The target is bacterial cytochrome c oxidase subunit II.

Target sequence: MTLEERITNSKTSIFKAVFPNTTNHYDTLFGGTAMHMMDEVAFITATRFSRQIMVTVSSDRIDFKKSIPAGTIVELIGIVTKVGNTSLKVNVEIYIEQMYDEGRELAVHGEFTFVAIDKDKKPTLVLK

Starting binder sequence: RRIIRFKYKVPGLPPAEDDEDGDPDGSVKVEAEVDDEEYEEMKREAYEFFLFLVRRALRVLNQ

Here is the predicted structure of the unmutated complex.
């Protein structure tokens, strides 16, 4: 399997509805909840790519471009953007979609860096 | 635009790159266009997320 095919096969898309119990007093999704969801998608993408134990070592500039209103649908997309020897970078984007109209816009994006570790907690190759 | 950054030093956290002179610290960096009240809330949320990452790293590394 080529590197390009591995990147494509590990690409992760998750849709979620934004309910009021996950929104702040501005009726928008909590930034913390968004960050947790992005980390989850990034972790899934990294794990599906490497099949190694992955540890998040950084999230490099999570950029909140737009608020995410209650009553919308979001799509989170994770894709591997850099493959190191023992490290992996995953880009995550959050798009807003309206429930009952056409429309799609980028709300948040960020990059997550993972390191693969073995059973002894030592760095190991992302691809074995 | 406001920038919030935390660097975390977790004992045993492996470096992100094979570059041996690289900084072994992890980080969380969040950027948003917010007013003063939103900024304080975003700082709190980013800090809680940062702590979440630190705690998970410690758990995985058996700290």
């Amino acid at each position: 399997m080529t590197l390009e095919e591995r990147i494509t096969n590990s690409k992760t898309s998750i849709f979620k509805a934004v309910f009021p119990n996950t929104t702040n007093h501005y009726d928008t999704l909590f930034g913390g909840t968004a960050m947790h969801m992005m980390d989850e998608v990034a972790f899934i993408t990294a794990t599906r790519f490497s099949r190694q134990i992955m540890v998040t070592v950084s999230s490099d500039r999570i950029d909140f471009k737009k608020s995410i209103p209650a009553g919308t649908i979001v799509e989170l997309i994770g894709i591997v953007t850099k493959v190191g020897n023992t490290s992996l970078k995953v880009n995550v984007e959050i798009y807003i979609e309206q429930m009952y109209d056409e429309g799609r816009e980028l709300a948040v994006h960020g990059e997550f860096t993972f390191v693969a570790i073995d059973k002894d907690k030592k760095p190991t190759l992302v691809l074995k | 635009r406001r920038i919030i950054r935390f660097k975390y030093k977790v004992p045993g956290l492996p470096p992100a790159e094979d570059d041996e002179d690289g900084d072994p610290d992890g980080s969380v960096k969040v950027e948003a266009e917010v007013d003063d009240e939103e900024y304080e809330e975003m700082k709190r949320e980013a800090y809680e997320f940062f702590l979440f990452l630190v705690r998970r790293a410690l758990r995985v590394l058996n700290q």

All structures and effects on binding described here are computed predictions, not laboratory measurements.

## Round 1

Problem: In the binder's second strand, S27 pairs backbones with target S59, which V28 grazes. Is the S27→A + V28→Q variant predicted to retain less affinity than the parent sequence, the best design so far?

Solution: Yes, far less, so both mutations are dropped. Neither new residue holds the target, the binder moves, and its K29 loses backbone bonds to target S59 and R61. Disrupted strand pairing is the likely cause.

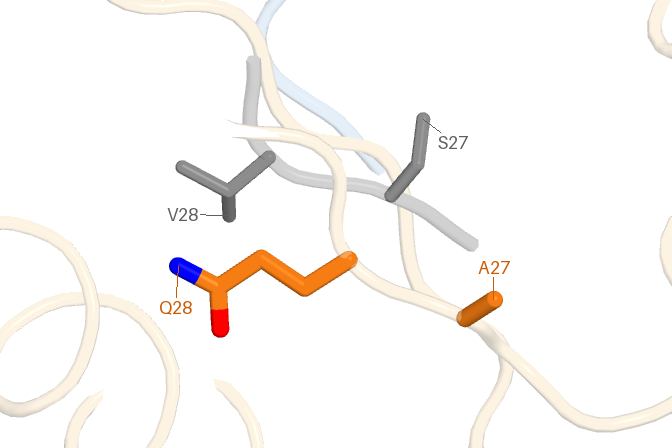
S27→A + V28→Q, with the old binder overlaid on the new pose, shows old side chains in gray and new in orange; target residues, blue elsewhere, are too distant to draw. Dashes in these pictures mark polar contacts in a single prediction; some don't hold up in repeat predictions, and the text doesn't count them.

## Round 2

Problem: Binder loop residue P15 brushes target V115. What is P15→K likely to do to binding?

Solution: Likely enhance it, and K15 joins the parent sequence. The lysine also only brushes V115, but the binder repositions, pairing its I4 with the backbone of target F64 while losing bonds to target S59. The local contacts do not explain the gain.

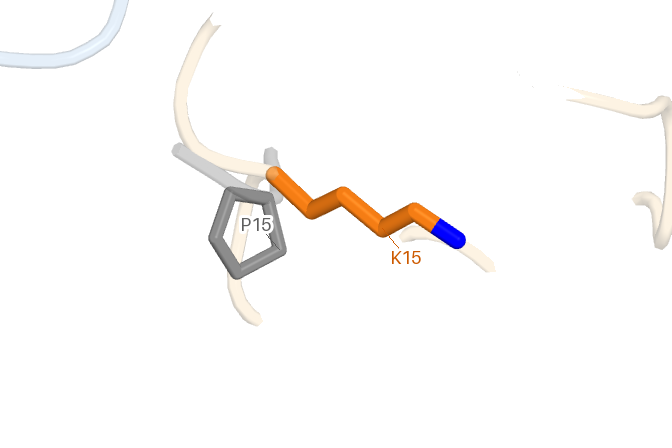
P15→K, with no target residue near enough to draw.

## Round 3

Problem: The binder's first-strand I3 grazes target F64, its loop D18 forms a salt bridge with target K82, and its helical F49 rests against target M35, H36 and D39. Say whether I3→R + D18→N + F49→I hurts or helps predicted binding.

Solution: It hurts greatly. In an altered pose, R3 bridges to target D63, N18 only skims target N85, and I49 meets target G31 and M35. Losing the broad aromatic ring against the target's helix plausibly matters, though it is not tested alone.

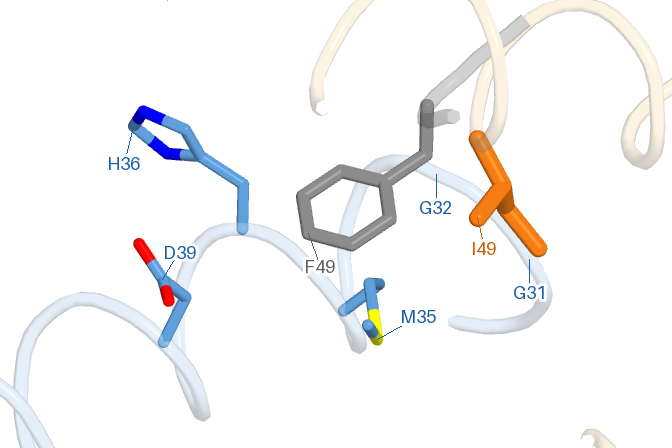
F49→I beside target G31, G32, M35, H36 and D39.

## Round 4

Problem: The binder's strand K7 and helical R56 form salt bridges with target D60 and D39, respectively. Its loop E17 hydrogen-bonds to target N85, T86 and S87. Suppose K7→R + E17→P + R56→K were present. Would this be a poorer binder in the prediction?

Solution: Yes, a poorer one. K56 keeps its bridge, but R7 and P17 disengage as the binder moves. Proline cannot reproduce glutamate's hydrogen bonds, which may account for part of the loss.

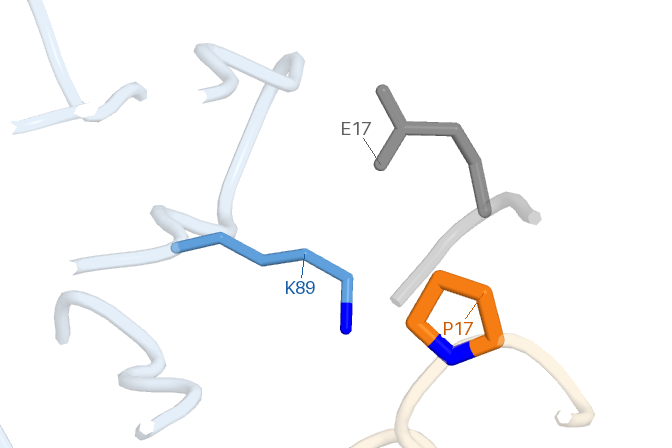
E17→P near target K89, with the old binder overlaid on the new pose.

## Round 5

Problem: Binder I3 lightly touches target F64, while the binder's loop V10 lies against target V57 and pairs with its backbone. Is tighter or looser binding expected after I3→Y + V10→H?

Solution: Much looser. Y3 leans on target D63, H10 scarcely reaches V57, and binder L13 leaves target V55. A larger, more polar histidine may suit this nonpolar patch poorly, although the two mutations are not separated.

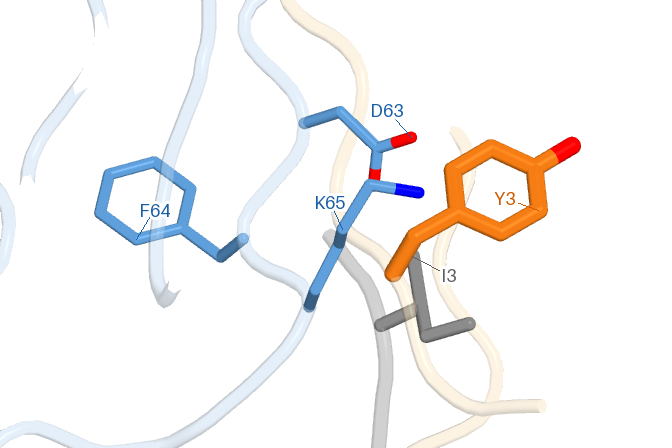
I3→Y beside target D63, F64 and K65.

## Round 6

Problem: Binder I4, in the first strand, and V10 pair backbones with target F64 and V57, respectively. The binder's helical V60 contacts target V55. Explain briefly how I4→M + V10→W + V60→D changes predicted binding.

Solution: It erodes binding. The binder resettles with M4 and W10 disengaged, and D60 trades the V55 contact for a backbone hydrogen bond to target K121. Lost pairing and a charge beside a nonpolar patch could both contribute.

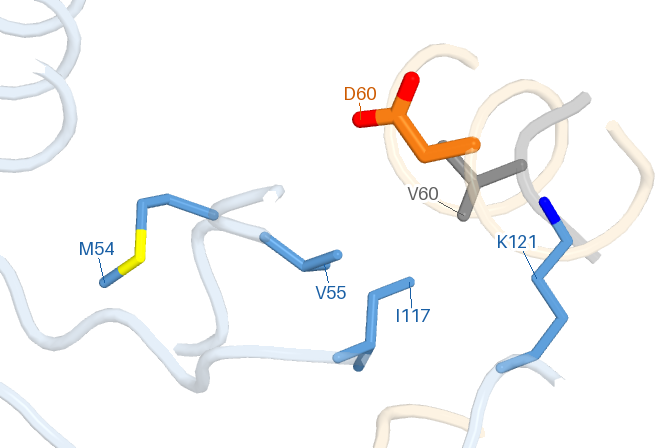
V60→D beside target M54, V55, I117 and K121.

## Round 7

Problem: Binder I3 grazes target F64. In the binder's loop, P14 meets target P123, and E17 bonds to target N85, T86 and S87. Does the I3→W + P14→F + E17→H variant retain less predicted affinity than the parent sequence?

Solution: Yes, it retains less. In a changed pose, W3 finds no lasting partner, F14 lies against target V57, and H17 just reaches target S87. Removing the carboxylate's hydrogen bonds is again a plausible cost.

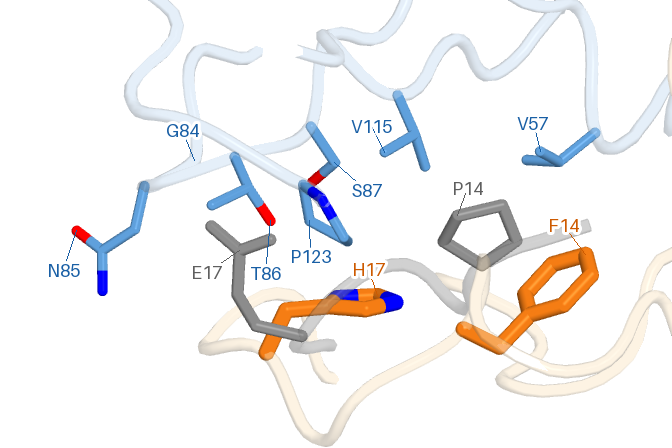
P14→F + E17→H among target V57, G84, N85, T86, S87, V115 and P123.

## Round 8

Problem: In the binder's first strand, R2 skims target F64 and K65, and K9 contacts target S58. Binder D18 bridges to target K82. What is R2→G + K9→L + D18→Y likely to do to binding?

Solution: Likely diminish it sharply. L9 and Y18 lose their partners. G2 now pairs with target F64, and binder I4 switches from there to target I62. This slip in strand register may contribute to the loss.

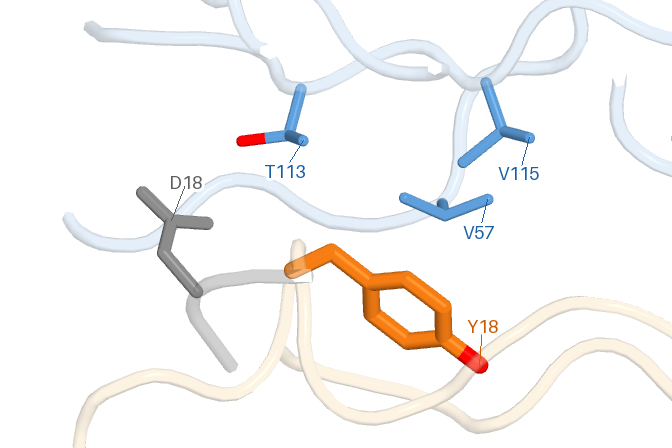
D18→Y near target V57, T113 and V115, with the old binder overlaid on the new pose.

## Round 9

Problem: On the binder's helix, E38 has no consistent partner and V60 sits against target V55. Say whether E38→N + V60→I hurts or helps modelled binding.

Solution: It helps, and both mutations enter the parent sequence. N38 stays unengaged, I60 keeps the V55 contact, and the binder shifts so that its R1 bridges to target D63. Isoleucine may fill the nonpolar site better, but either mutation could be responsible.

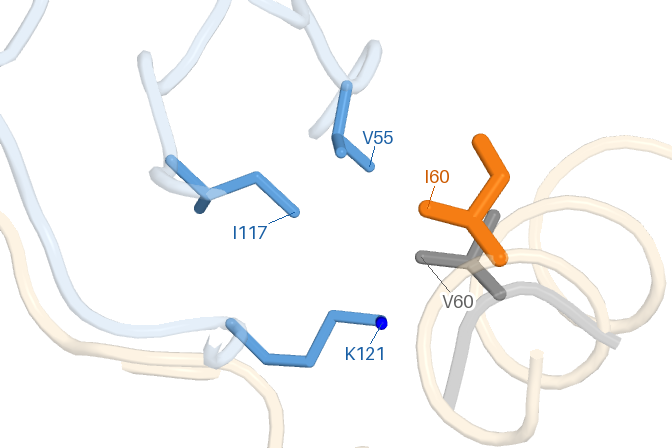
V60→I beside target V55, I117 and K121.

## Round 10

Problem: Binder D18 now hydrogen-bonds to target N85, T86 and S87. The binder's helical F52 and L53 touch target H36 and T56, respectively. With D18→F + F52→D + L53→V, would the binder be predicted to become poorer?

Solution: No, about as good as before, so the parent sequence stays. F18 spreads over target residues including K82, S87 and K89, D52 hydrogen-bonds to H36, and V53 still meets T56. Binder E17 picks up a bond to target N85, perhaps compensating for the missing aspartate.

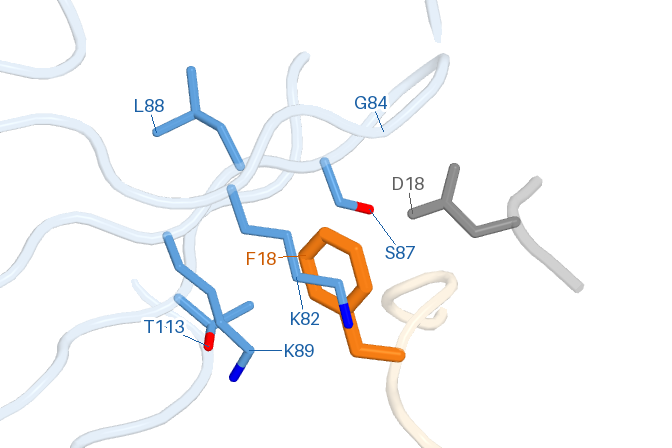
D18→F among target K82, G84, S87, L88, K89 and T113, with the old binder overlaid on the new pose.

## Round 11

Problem: Binder I3 now contacts target R61, binder D18 bonds to target N85 through S87, and binder F52 meets target H36. Tighter or looser predicted binding after I3→Y + D18→S + F52→N?

Solution: Neither, really, and none is kept. Y3 disengages, S18 only brushes N85, and N52 still touches H36. Binder D21 gains a bond to N85, suggesting that nearby acidic residues can stand in for one another.

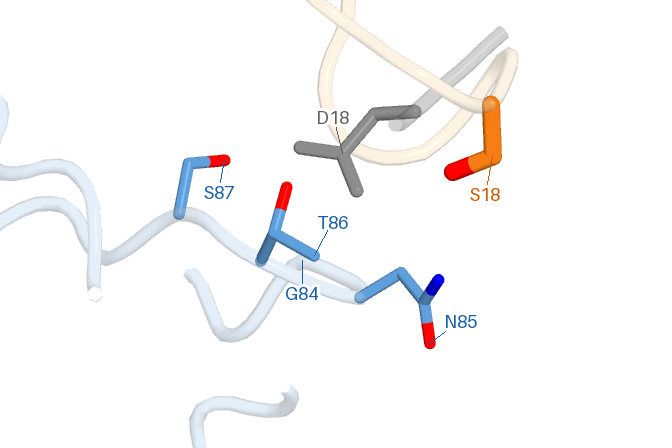
D18→S beside target G84, N85, T86 and S87.

## Round 12

Problem: In the binder's second strand, E31 pairs backbones with target S59 and I62 and forms a salt bridge with target R61, while A32 touches target F64. How does E31→K + A32→E change computed binding?

Solution: It erodes binding. The binder moves, and both positions let go. Lysine probably repels R61, and glutamate likely suits the nonpolar ring of F64 poorly, though their shares are unknown.

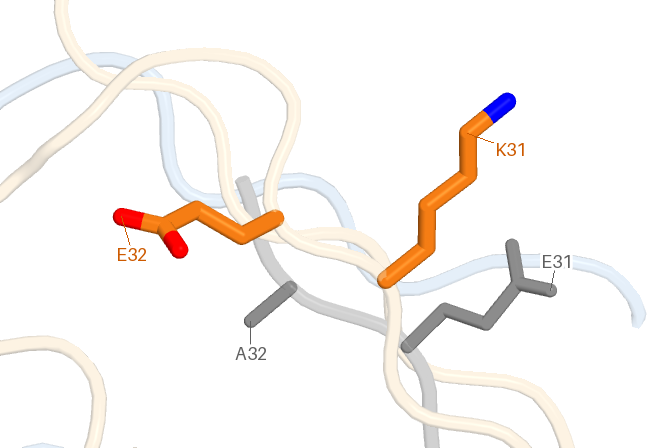
E31→K + A32→E, with the old binder overlaid on the new pose and no target residue near enough to draw.

## Round 13

Problem: The binder's first-strand Y8 has no stable partner, its E17 contacts target T86 and P123, and its A32 meets target F64. Is the Y8→R + E17→D + A32→V variant expected to retain less affinity than the parent sequence?

Solution: No, it is predicted to hold more, and all three carry forward. R8 remains unengaged, D17 hydrogen-bonds to target N85, T86 and S87, and V32 stays against F64. Binder D18 and E33 gain salt bridges to target K89 and R61, respectively. The shorter acid may fit the loop better and valine may cover more of the ring, but neither is isolated.

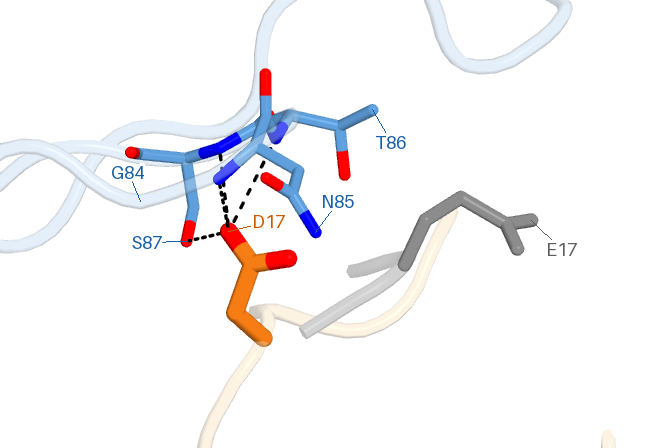
E17→D beside target G84, N85, T86 and S87, with the old binder overlaid on the new pose.

## Round 14

Problem: Binder I3 lies along target R61. What is I3→L likely to do to binding?

Solution: Likely nothing, so I3 stays. Leucine makes the same contact, suggesting that the branching of this side chain matters little.

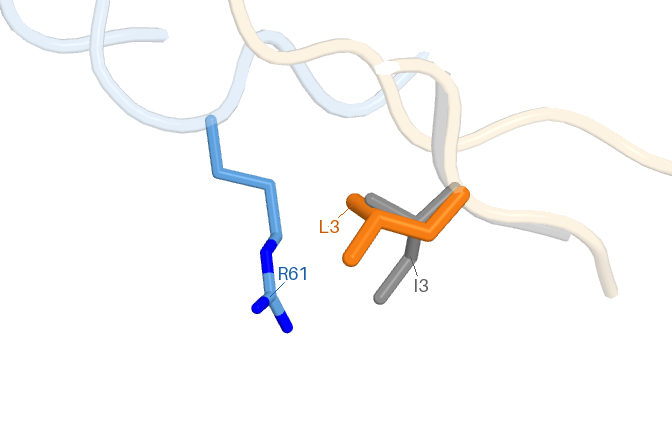
I3→L beside target R61.

## Round 15

Problem: Binder loop residue L13 nestles against target V55 and V57. Say whether L13→I hurts or helps predicted binding.

Solution: It hurts. I13 only grazes the two valines. Isoleucine is the same size as leucine but branches nearer the backbone, so shape probably matters here as well as hydrophobicity.

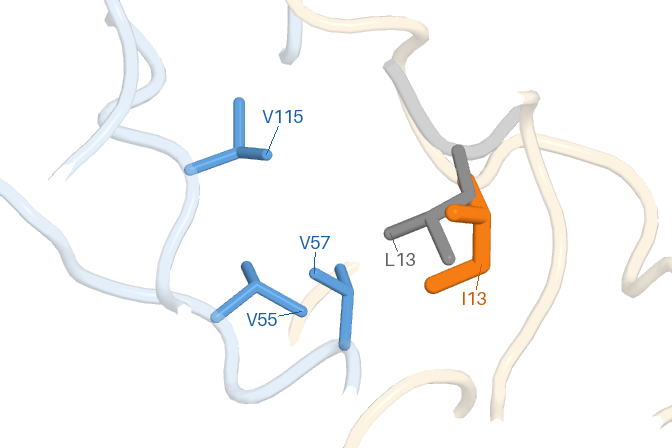
L13→I beside target V55, V57 and V115.

## Round 16

Problem: Neither the binder's strand R8 nor its helical L58 consistently touches the target. Suppose R8→Y + L58→I were present. Would the modelled binder become poorer?

Solution: No, about as good as before, and the parent sequence stands. Both positions remain unengaged. Restoring tyrosine without apparent cost suggests that the gain in round 13 comes mainly from the other two mutations.

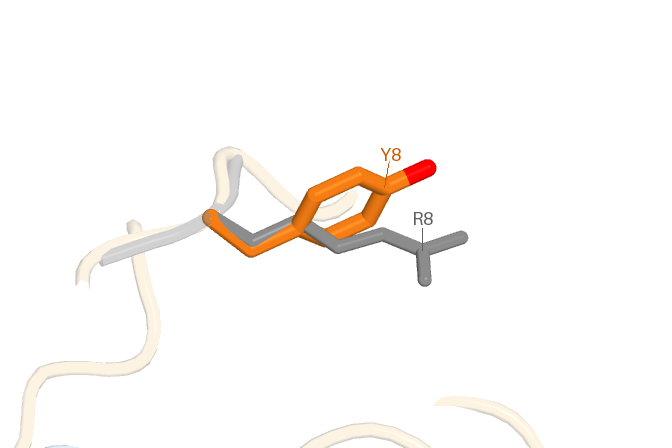
R8→Y, with no target residue near enough to draw.

## Round 17

Problem: The binder's second-strand V28 now skims target T56 and V57. Is binding expected to be tighter or looser after V28→Y?

Solution: Looser. Y28 presses against both and hydrogen-bonds to the T56 backbone. However, binder K29 loses its pairing with target V57, and binder L53 and I60 leave target T56 and V55. The bulky ring seems to gain its contacts by displacing more useful ones.

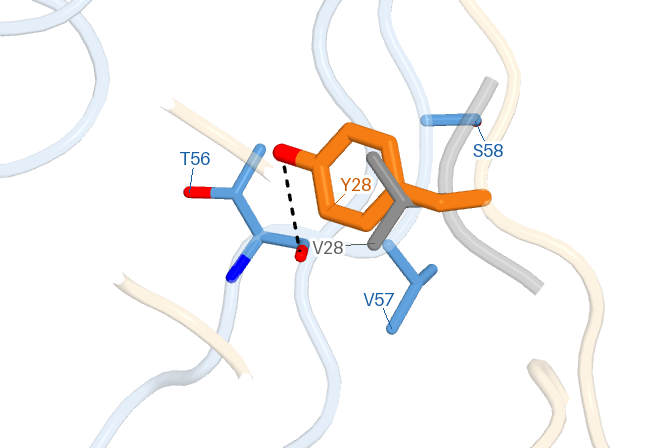
V28→Y beside target T56, V57 and S58.

## What the target wants

The best design comes from round 13 and carries Y8→R + P15→K + E17→D + A32→V + E38→N + V60→I. It is predicted to bind far better than the start, with a confidently modelled interface.

Final binder sequence: RRIIRFKRKVPGLPKADDDEDGDPDGSVKVEVEVDDENYEEMKREAYEFFLFLVRRALRILNQ

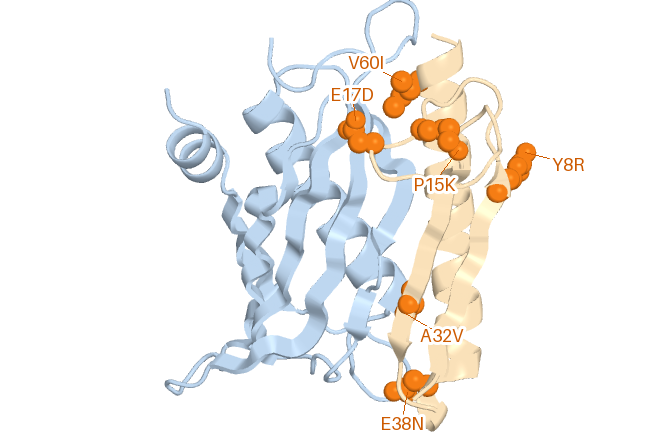
The final complex shows the target in pale blue and the binder in pale orange, with side chains that differ from the start as orange spheres.

The predictions favor a binder strand whose K29, E31 and E33 pair backbones along target V57 to F64. Their charges complement target D60 and R61, while a small nonpolar residue at binder position 32 meets target F64.

In the binder's loop, they favor leucine at 13 against target V55 and V57, and an acid at 17, aspartate in the best design, to hydrogen-bond with target N85, T86 and S87. Lysine is preferred to proline at 15, for reasons that remain unclear.

On the binder's helix, the favored design has aromatic F49 against target M35, H36 and D39, positive R56 beside target D39, and aliphatic I60 on target V55, although these preferences rest on combined mutations. Binder positions 3, 18 and 52 accept varied side chains in some backgrounds.

The predictions argue against disturbing the strand pairing, reversing the charge facing target R61, placing acids against nonpolar patches, or crowding binder position 28 with a large ring.